A nanobody against a Rhodomicrobium GCN5-related N-acetyltransferase

The surface that the nanobody covered on this Rhodomicrobium GCN5-related N-acetyltransferase spanned strands, loops and parts of helices, mixing aromatic and aliphatic side chains with polar and charged ones. All structures and binding effects here were computed, and none was tested experimentally.

Target sequence: MTASPHGPFENLRHDLGDALILRPLKPEHAKALGAAMAEIPPWSVVNWSAPSIAASLQREVPALKRFEVLQDGRLAGIVAIQNPFLHGPYLQLFCVLPEFQGRGLGHRLLQWMEDEAHKGGARQLWLCVSTFNTRAEALYRRFGFEQAGLFDKLAIDESDEIFMRKRLF

Starting nanobody (VHH, 118 residues): QVKLEESGGGLVQAGGSLRLSCAASGRTKRIFEMGWFRQTPGKERELVAAILLKVDFTHYADSVKGRFTISRDNAKSTVYLQMNSLKPEDTAVYYCAAERHIFGLDYWGPGTQVTVSS

Modelled complex:
């Protein structure tokens, strides 16, 4: 197995085994993802509408790469990576759709992010998690993320965002 | 909802300095990150410097470390880029950008030209 012929997060297809594939987000999937995400924390709690989420997913943003997640050929989620960020990539968006939850996909996707980051020589991984999103926070802590900071009331007045880092060394 | 406006660009000789300003107006309270990108014709915008507003973390492209400094004025939602020891290769349109947490870099200014002559 040789290294990727492209830089980190640049492959048009990432095959993670067991029929788990990541590829660049197709614009036509943004509406369906927006509708599904609007019903899931944190988006449901911060009350961002399905059309607003869909519009955001279609916007081109420099340094941000969005990947749709496919399990057995079916749309299972989305991951977005901002790179570069503070000496390592930032997990900007991370969603496993409800019917695909509870299968360990979250851990496998975080491992993919780390493997790509390591390929690029990154020193750490970054993300934020809302304080109300205890399931996601638990996953991140089990994967080795630790609190590096706190953004009070960043998304809504009723909660904070925990700024988390995993050092790769 | 957020509007960004850059100022301070212009023509300068190599070795000189410029200070760019980016004023944010509108709904600025939830901005996670502000920063500067630059673009030359035919190339993609590249990161120059960024600052995370609530925790004061800063980061820089390797090509500008030690020469450029990003800073902020929280009272006015204004971010500055102090550019010292300018080189001809720093010539570009400089764009201010701002990000709200969930949607990435959501807002961009119209850009300001920086030209560094030999």
């Amino acid at each position: 197995m040789t290294a990727s012929p492209h830089g980190p997060f640049e492959n048009l297809r990432h095959d993670l085994g067991d029929a788990l594939i990541l590829r660049p987000l197709k614009p036509e999937h943004a509406k369906a993802l927006g509708a599904a995400m609007a019903e899931i924390p944190p988006w449901s709690v911060v009350n961002w509408s399905a059309p607003s989420i869909a519009a955001s997913l279609q916007r081109e943003v420099p340094a941000l790469k969005r990947f749709e997640v496919l399990q057995d050929g079916r749309l299972a989620g989305i991951v977005a990576i901002q790179n570069p960020f503070l000496h390592g990539p930032y997990l900007q968006l991370f969603c496993v759709l409800p019917e695909f939850q509870g299968r360990g996909l979250g851990h496998r996707l975080l491992q993919w992010m780390e493997d790509e980051a390591h390929k690029g020589g990154a020193r750490q991984l970054w993300l934020c998690v809302s304080t109300f999103n205890t399931r996601a926070e638990a996953l991140y802590r089990r994967f080795g993320f630790e609190q590096a900071g706190l953004f009070d009331k960043l998304a809504i007045d009723e909660s904070d965002e925990i700024f988390m880092r995993k050092r790769l060394f | 909802q957020v509007k960004l406006e850059e100022s301070g660009g212009g023509l300068v000789q190599a070795g000189g300095s410029l200070r760019l300003s980016c004023a944010a107006s509108g709904r600025t309270k939830r901005i996670f990150e502000m920063g500067w990108f630059r673009q030359t014709p035919g190339k993609e915008r590249e990161l120059v410097a960024a600052i995370l507003l609530k925790v004061d973390f800063t980061h820089y492209a390797d090509s500008v470390k030690g020469r450029f400094t990003i800073s902020r004025d929280n009272a006015k939602s204004t971010v500055y880029l102090q550019m010292n020891s300018l080189k001809p290769e720093d010539t570009a349109v400089y764009y201010c950008a701002a990000e709200r947490h969930i949607f990435g870099l959501d807002y961009w200014g119209p850009g300001t030209q920086v030209t560094v002559s030999s």

Numbering ran sequentially along each chain, without an antibody numbering scheme. Each candidate was made from the running best and compared with it.

1. The change p.Lys54Asp replaced a CDR2 lysine that lay against target Phe151 and held target Asp152 through a salt bridge and a hydrogen bond to its backbone. Introducing it decreased predicted affinity. No reliable pose emerged, but an acid facing Asp152 would probably be repelled.

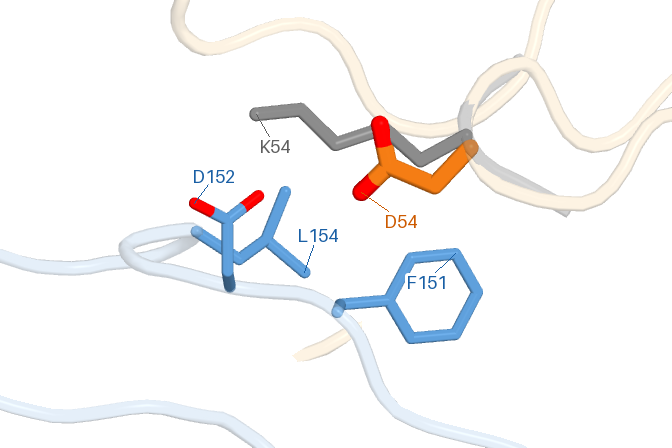
The change p.Lys54Asp laid onto the earlier pose, with the old side chain gray, the new one orange and target Phe151, Asp152 and Leu154 blue. Dashes in these pictures mark polar contacts in a single prediction; the text follows the consensus of the predictions, so the two can differ.

2. In CDR1, p.Arg30Trp removed an arginine that lined target Leu154, Ala155 and Ile156, hydrogen-bonded to the Ala155 backbone and paired with target Asp157. The variant was predicted to reduce affinity. Its placement was uncertain, although neutral tryptophan could not have kept the salt bridge.

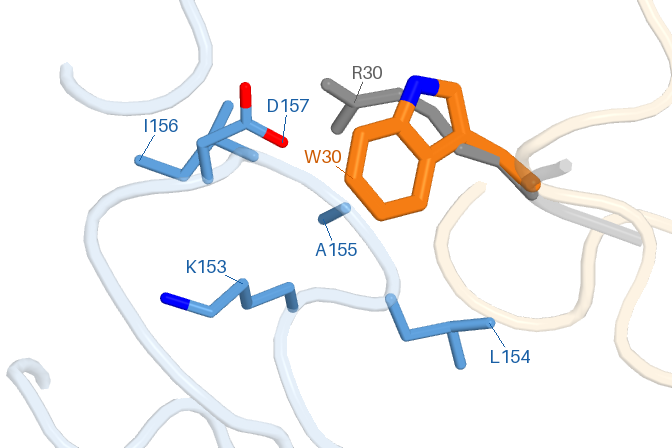
The change p.Arg30Trp overlaid on the earlier pose, beside target Lys153 through Asp157.

3. The same arginine, with its hold on that target loop, was changed by p.Arg30Thr. What followed was impaired predicted binding, with no dependable pose. Since both large and small replacements fell short, arginine's charge and reach probably mattered.

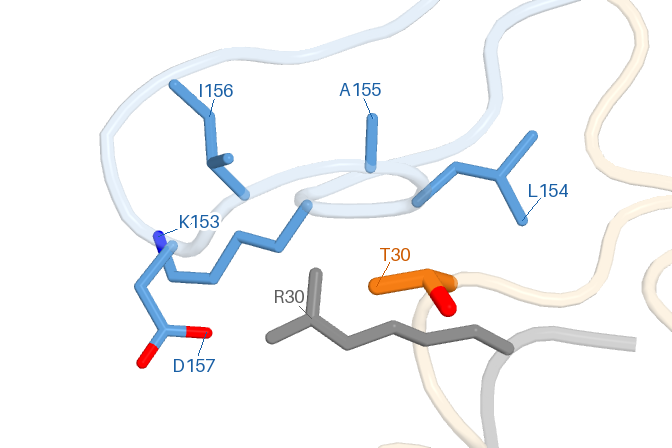
The change p.Arg30Thr beside target Lys153 through Asp157.

4. In CDR3, p.Glu99Gln neutralized a glutamate that only grazed target Gln82 and Gln92. Computed affinity was raised, and this candidate became the running best. Gln99 just brushed Gln82, while binder Asp106 gained contact with target Val61 and binder His101 lost its hydrogen bond to target Glu161. These contacts did not explain the gain, though removing an unpaired charge may have helped.

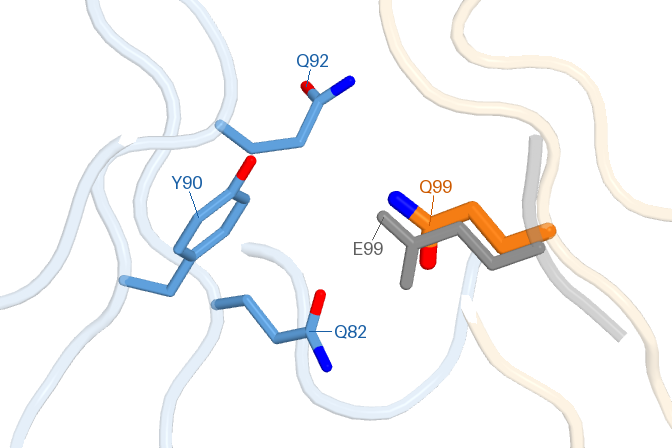
The change p.Glu99Gln near target Gln82, Tyr90 and Gln92.

5. The change p.Glu33Ala truncated a CDR1 glutamate that hydrogen-bonded to target Gln82. Introducing it greatly decreased predicted affinity. The complex could not be modeled with confidence, but alanine's inability to make that bond was a likely cause.

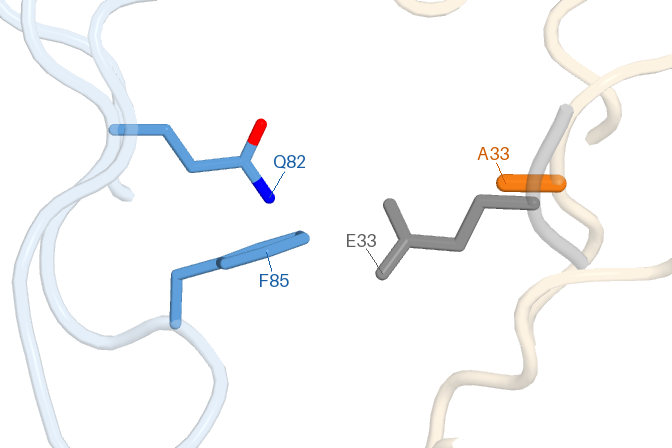
The change p.Glu33Ala with target Gln82 and Phe85.

6. In CDR3, p.Phe103Tyr added a hydroxyl to a ring resting on target Val46 and Trp48. The variant was roughly affinity-neutral in the model and was not kept. Tyr103 still met Trp48, and its backbone hydrogen-bonded to target Ser56. Binder His101 regained its bond to target Glu161 while the backbone of binder Gly104 lost one to target Arg59, so gains and losses may have balanced.

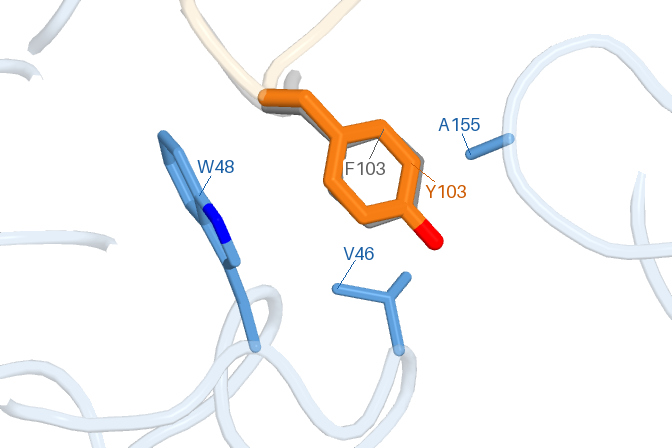
The change p.Phe103Tyr with target Val46, Trp48 and Ala155.

7. CDR1 was changed by p.Phe32Arg and p.Glu33Asp together. Phe32 had nestled among target Phe85, Tyr90, Phe151 and Leu154, and Glu33 had bonded to target Gln82. Severe impairment of predicted binding followed, and the pose was unresolved. A charge in a hydrophobic patch, a shorter acid or both could have been responsible.

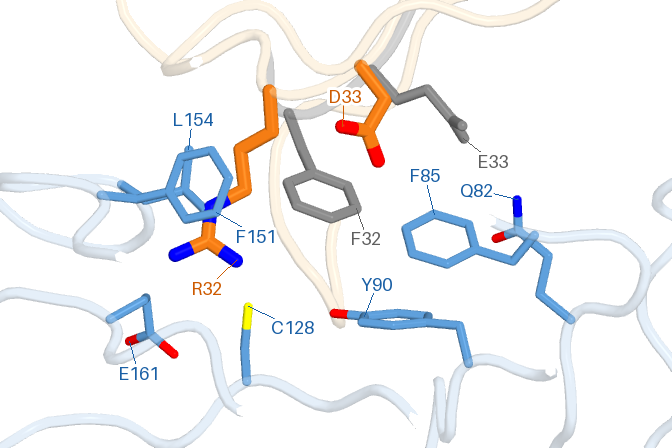
The changes p.Phe32Arg and p.Glu33Asp laid onto the earlier pose, near target Gln82, Phe85, Tyr90 and Phe151.

8. This candidate combined p.Phe57Tyr, at a CDR2 ring touching target Leu86, Trp126 and Phe163, with p.Gln99Thr, at a residue skimming target Gln82. Relative to the running best, expected affinity was lowered. No trustworthy pose was found, and any cost of a hydroxyl among nonpolar neighbors could not be separated from that of shortening Gln99.

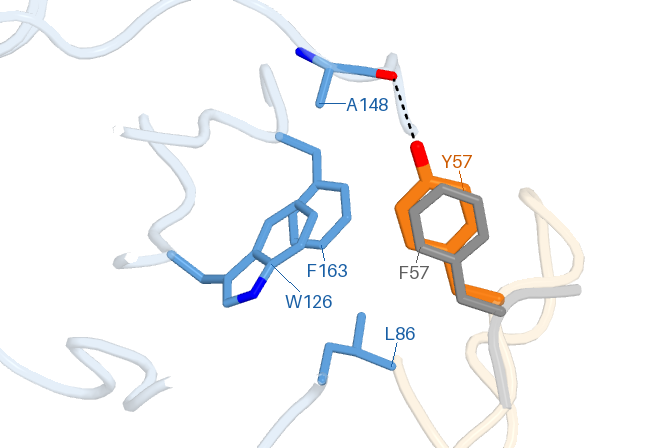
The change p.Phe57Tyr with target Leu86, Trp126 and Phe163.

9. The changes p.Arg30Lys and p.Phe57Lys replaced the arginine lying along target Lys153 through Asp157 and the ring against target Leu86, Trp126 and Phe163. Introducing them sharply decreased predicted affinity and left the binding mode unclear. Lysine offers fewer hydrogen bonds than arginine and no aromatic face, so either change could have contributed.

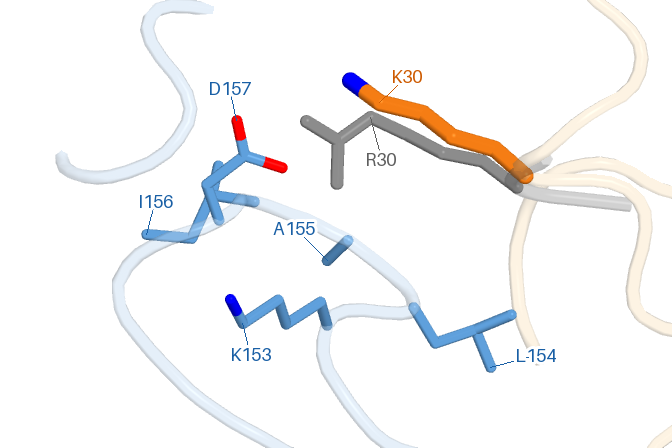
The change p.Arg30Lys overlaid on the earlier pose, beside target Lys153 through Asp157.

10. With p.Phe103Leu, the binder gave up the ring that met target Val46 and Trp48. The variant was computed to be strongly affinity-reducing and could not be placed reliably. Because tyrosine had been tolerated, the position probably needed an aromatic ring beside Trp48.

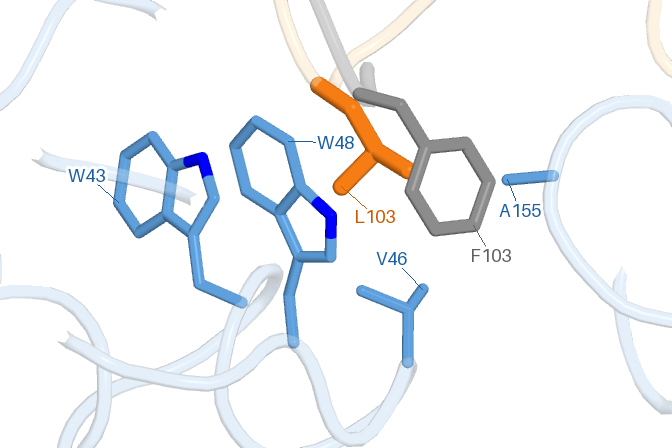
The change p.Phe103Leu with target Trp43, Val46 and Trp48.

11. The binder was changed by p.Phe32Val, shrinking the residue set among target Phe85, Tyr90, Phe151 and Leu154. A large loss of predicted binding followed, without a convincing pose. Valine is hydrophobic but was probably too short to fill this largely aromatic site.

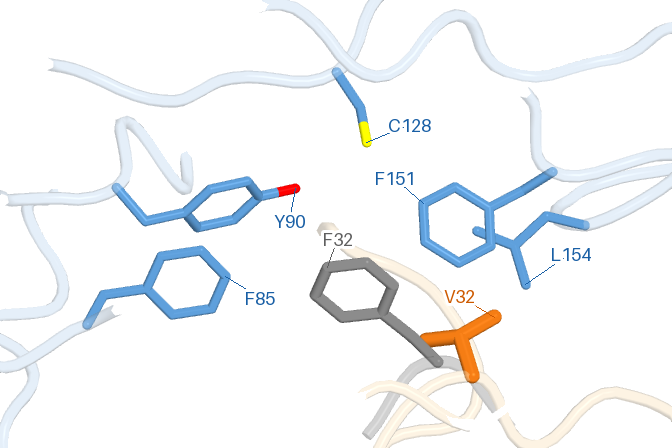
The change p.Phe32Val laid onto the earlier pose, among target Phe85, Tyr90, Phe151 and Leu154.

12. In CDR3, p.Ile102Phe and p.Leu105Tyr replaced an isoleucine touching target Pro42 and Ala155 and a leucine grazing target Arg59. Predicted affinity was greatly raised, and both changes were carried forward. Phe102 kept those contacts, added target Val46 and Trp48, and hydrogen-bonded through its backbone to target Gln92. Tyr105 only brushed target Val61 and Gln82. Binder Gln99 and His101 gained hydrogen bonds to target Gln82 and Glu161, respectively, and binder Glu33 met target Phe85, while binder Arg30 and Gly104 lost some contacts. Fuller packing by Phe102 was a plausible contributor, but neither change was tested alone.

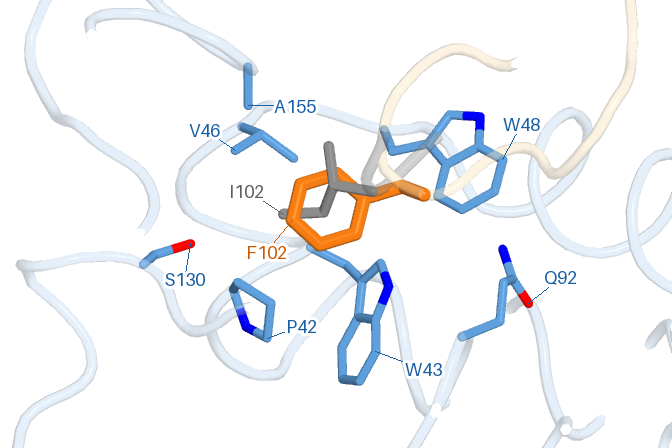
The change p.Ile102Phe with target Pro42, Val46, Trp48, Gln92 and Ala155.

13. The change p.Val55Leu lengthened a CDR2 side chain resting on target Phe151. Introducing it increased predicted affinity, and it joined the running best. Leu55 reached both target Phe151 and Phe163, although binder Phe32 lost contact with target Cys128. The extra carbon probably covered these strand residues more fully.

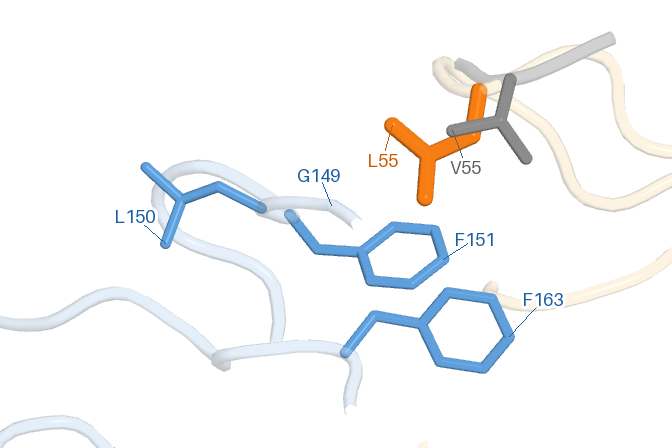
The change p.Val55Leu with target Gly149, Phe151 and Phe163.

14. The change p.Lys54Arg kept a positive charge where lysine had met target Phe151 and Asp152. The variant was predicted to be about affinity-neutral and was set aside. Arg54 retained the Phe151 contact and the bond to the Asp152 backbone but lacked the salt bridge, suggesting that the bridge itself was dispensable.

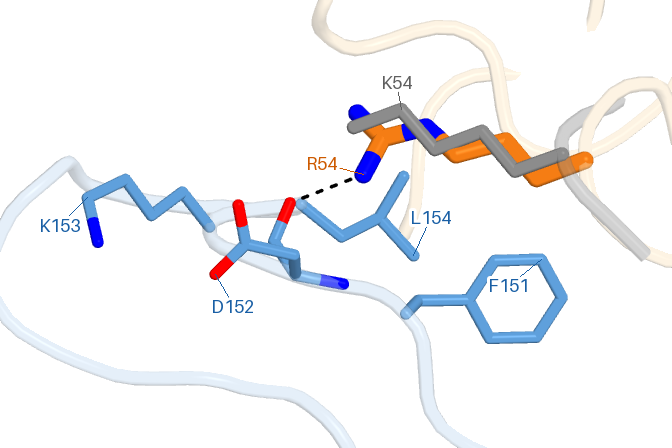
The change p.Lys54Arg beside target Phe151 through Leu154.

15. CDR1 was changed by p.Lys29Arg, at a lysine salt-bridged to target Asp157. Essentially no net effect on modeled binding followed, and the running best stood. Arg29 made the same bridge, so either cation seemed to serve, although the backbone of binder Phe103 lost a hydrogen bond to target Arg59.

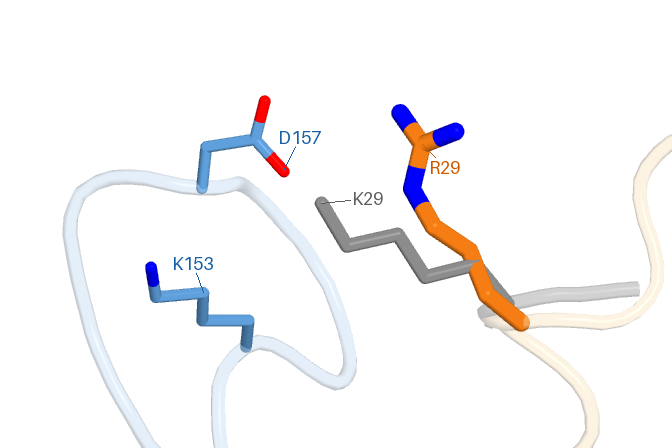
The change p.Lys29Arg with target Lys153 and Asp157.

16. This candidate paired p.Lys54Arg, at the lysine contacting target Phe151 and Asp152, with p.His101Arg, at a CDR3 histidine that touched target Cys128 and Leu154 and hydrogen-bonded to target Glu161. Relative to the running best, predicted affinity was raised, and both changes were kept. Arg54 behaved as before. Arg101 retained the packing, reached target Ala155, bonded to the Cys128 backbone and formed a salt bridge with Glu161. Binder Phe32 regained target Cys128, while binder Lys29, Phe57 and Phe103 lost interactions with target Asp157, Trp126 and Arg59, respectively. Since p.Lys54Arg alone had been neutral, the gain probably came from the reach and charge of Arg101.

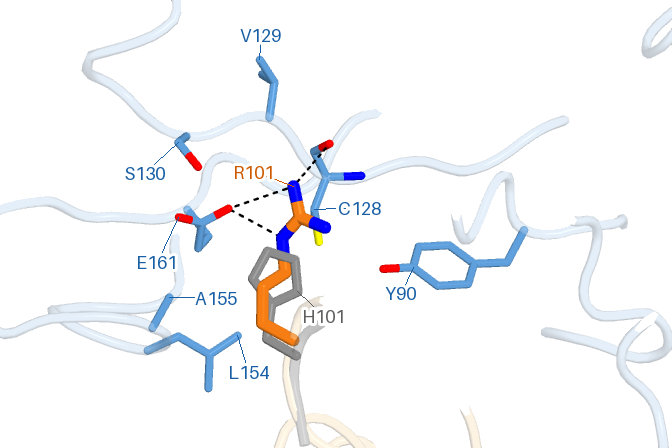
The change p.His101Arg with target Cys128, Leu154, Ala155 and Glu161.

Candidate 16 was the overall best, carrying p.Lys54Arg, p.Val55Leu, p.Glu99Gln, p.His101Arg, p.Ile102Phe and p.Leu105Tyr. Its predicted binding was far better than that of the starting design, and its interface was modeled with confidence.

Final sequence: QVKLEESGGGLVQAGGSLRLSCAASGRTKRIFEMGWFRQTPGKERELVAAILLRLDFTHYADSVKGRFTISRDNAKSTVYLQMNSLKPEDTAVYYCAAQRRFFGYDYWGPGTQVTVSS

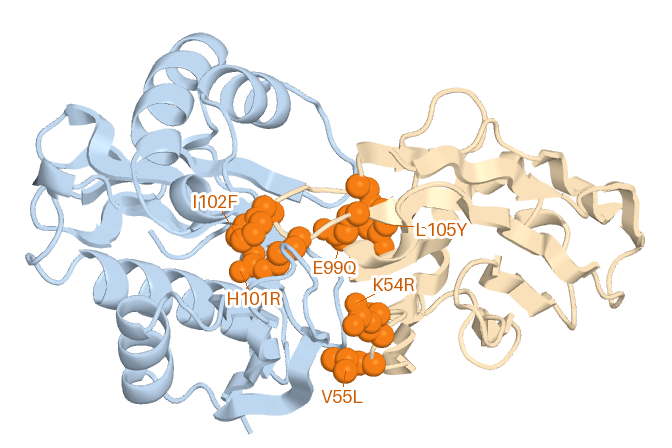
The whole final complex, with the target pale blue, the binder pale orange and side chains that differ from the start as orange spheres.

Overall, the predictions favored large hydrophobic side chains against this target's aromatic surface. Binder Phe32 sat among target Phe85, Tyr90 and Phe151, while binder Leu52, Leu55 and Phe57 together covered target Leu86, Phe151 and Phe163. Beside target Trp48, they favored an aromatic ring at binder position 103, and also binder Phe102, which was assessed only together with Tyr105.

Around that packing, they favored long polar side chains: binder Arg30 facing target Asp157, binder Arg101 facing target Glu161, lysine or arginine at binder position 54 by target Asp152, and binder Glu33 and neutral Gln99 bonding to target Gln82. The binder changes they argued against were an acid at 54, replacing Arg30, truncating Glu33 and exchanging the rings at 32 or 103 for smaller aliphatic groups. Positive charges at 32 or 57 also looked best avoided, although they were tried only in paired changes.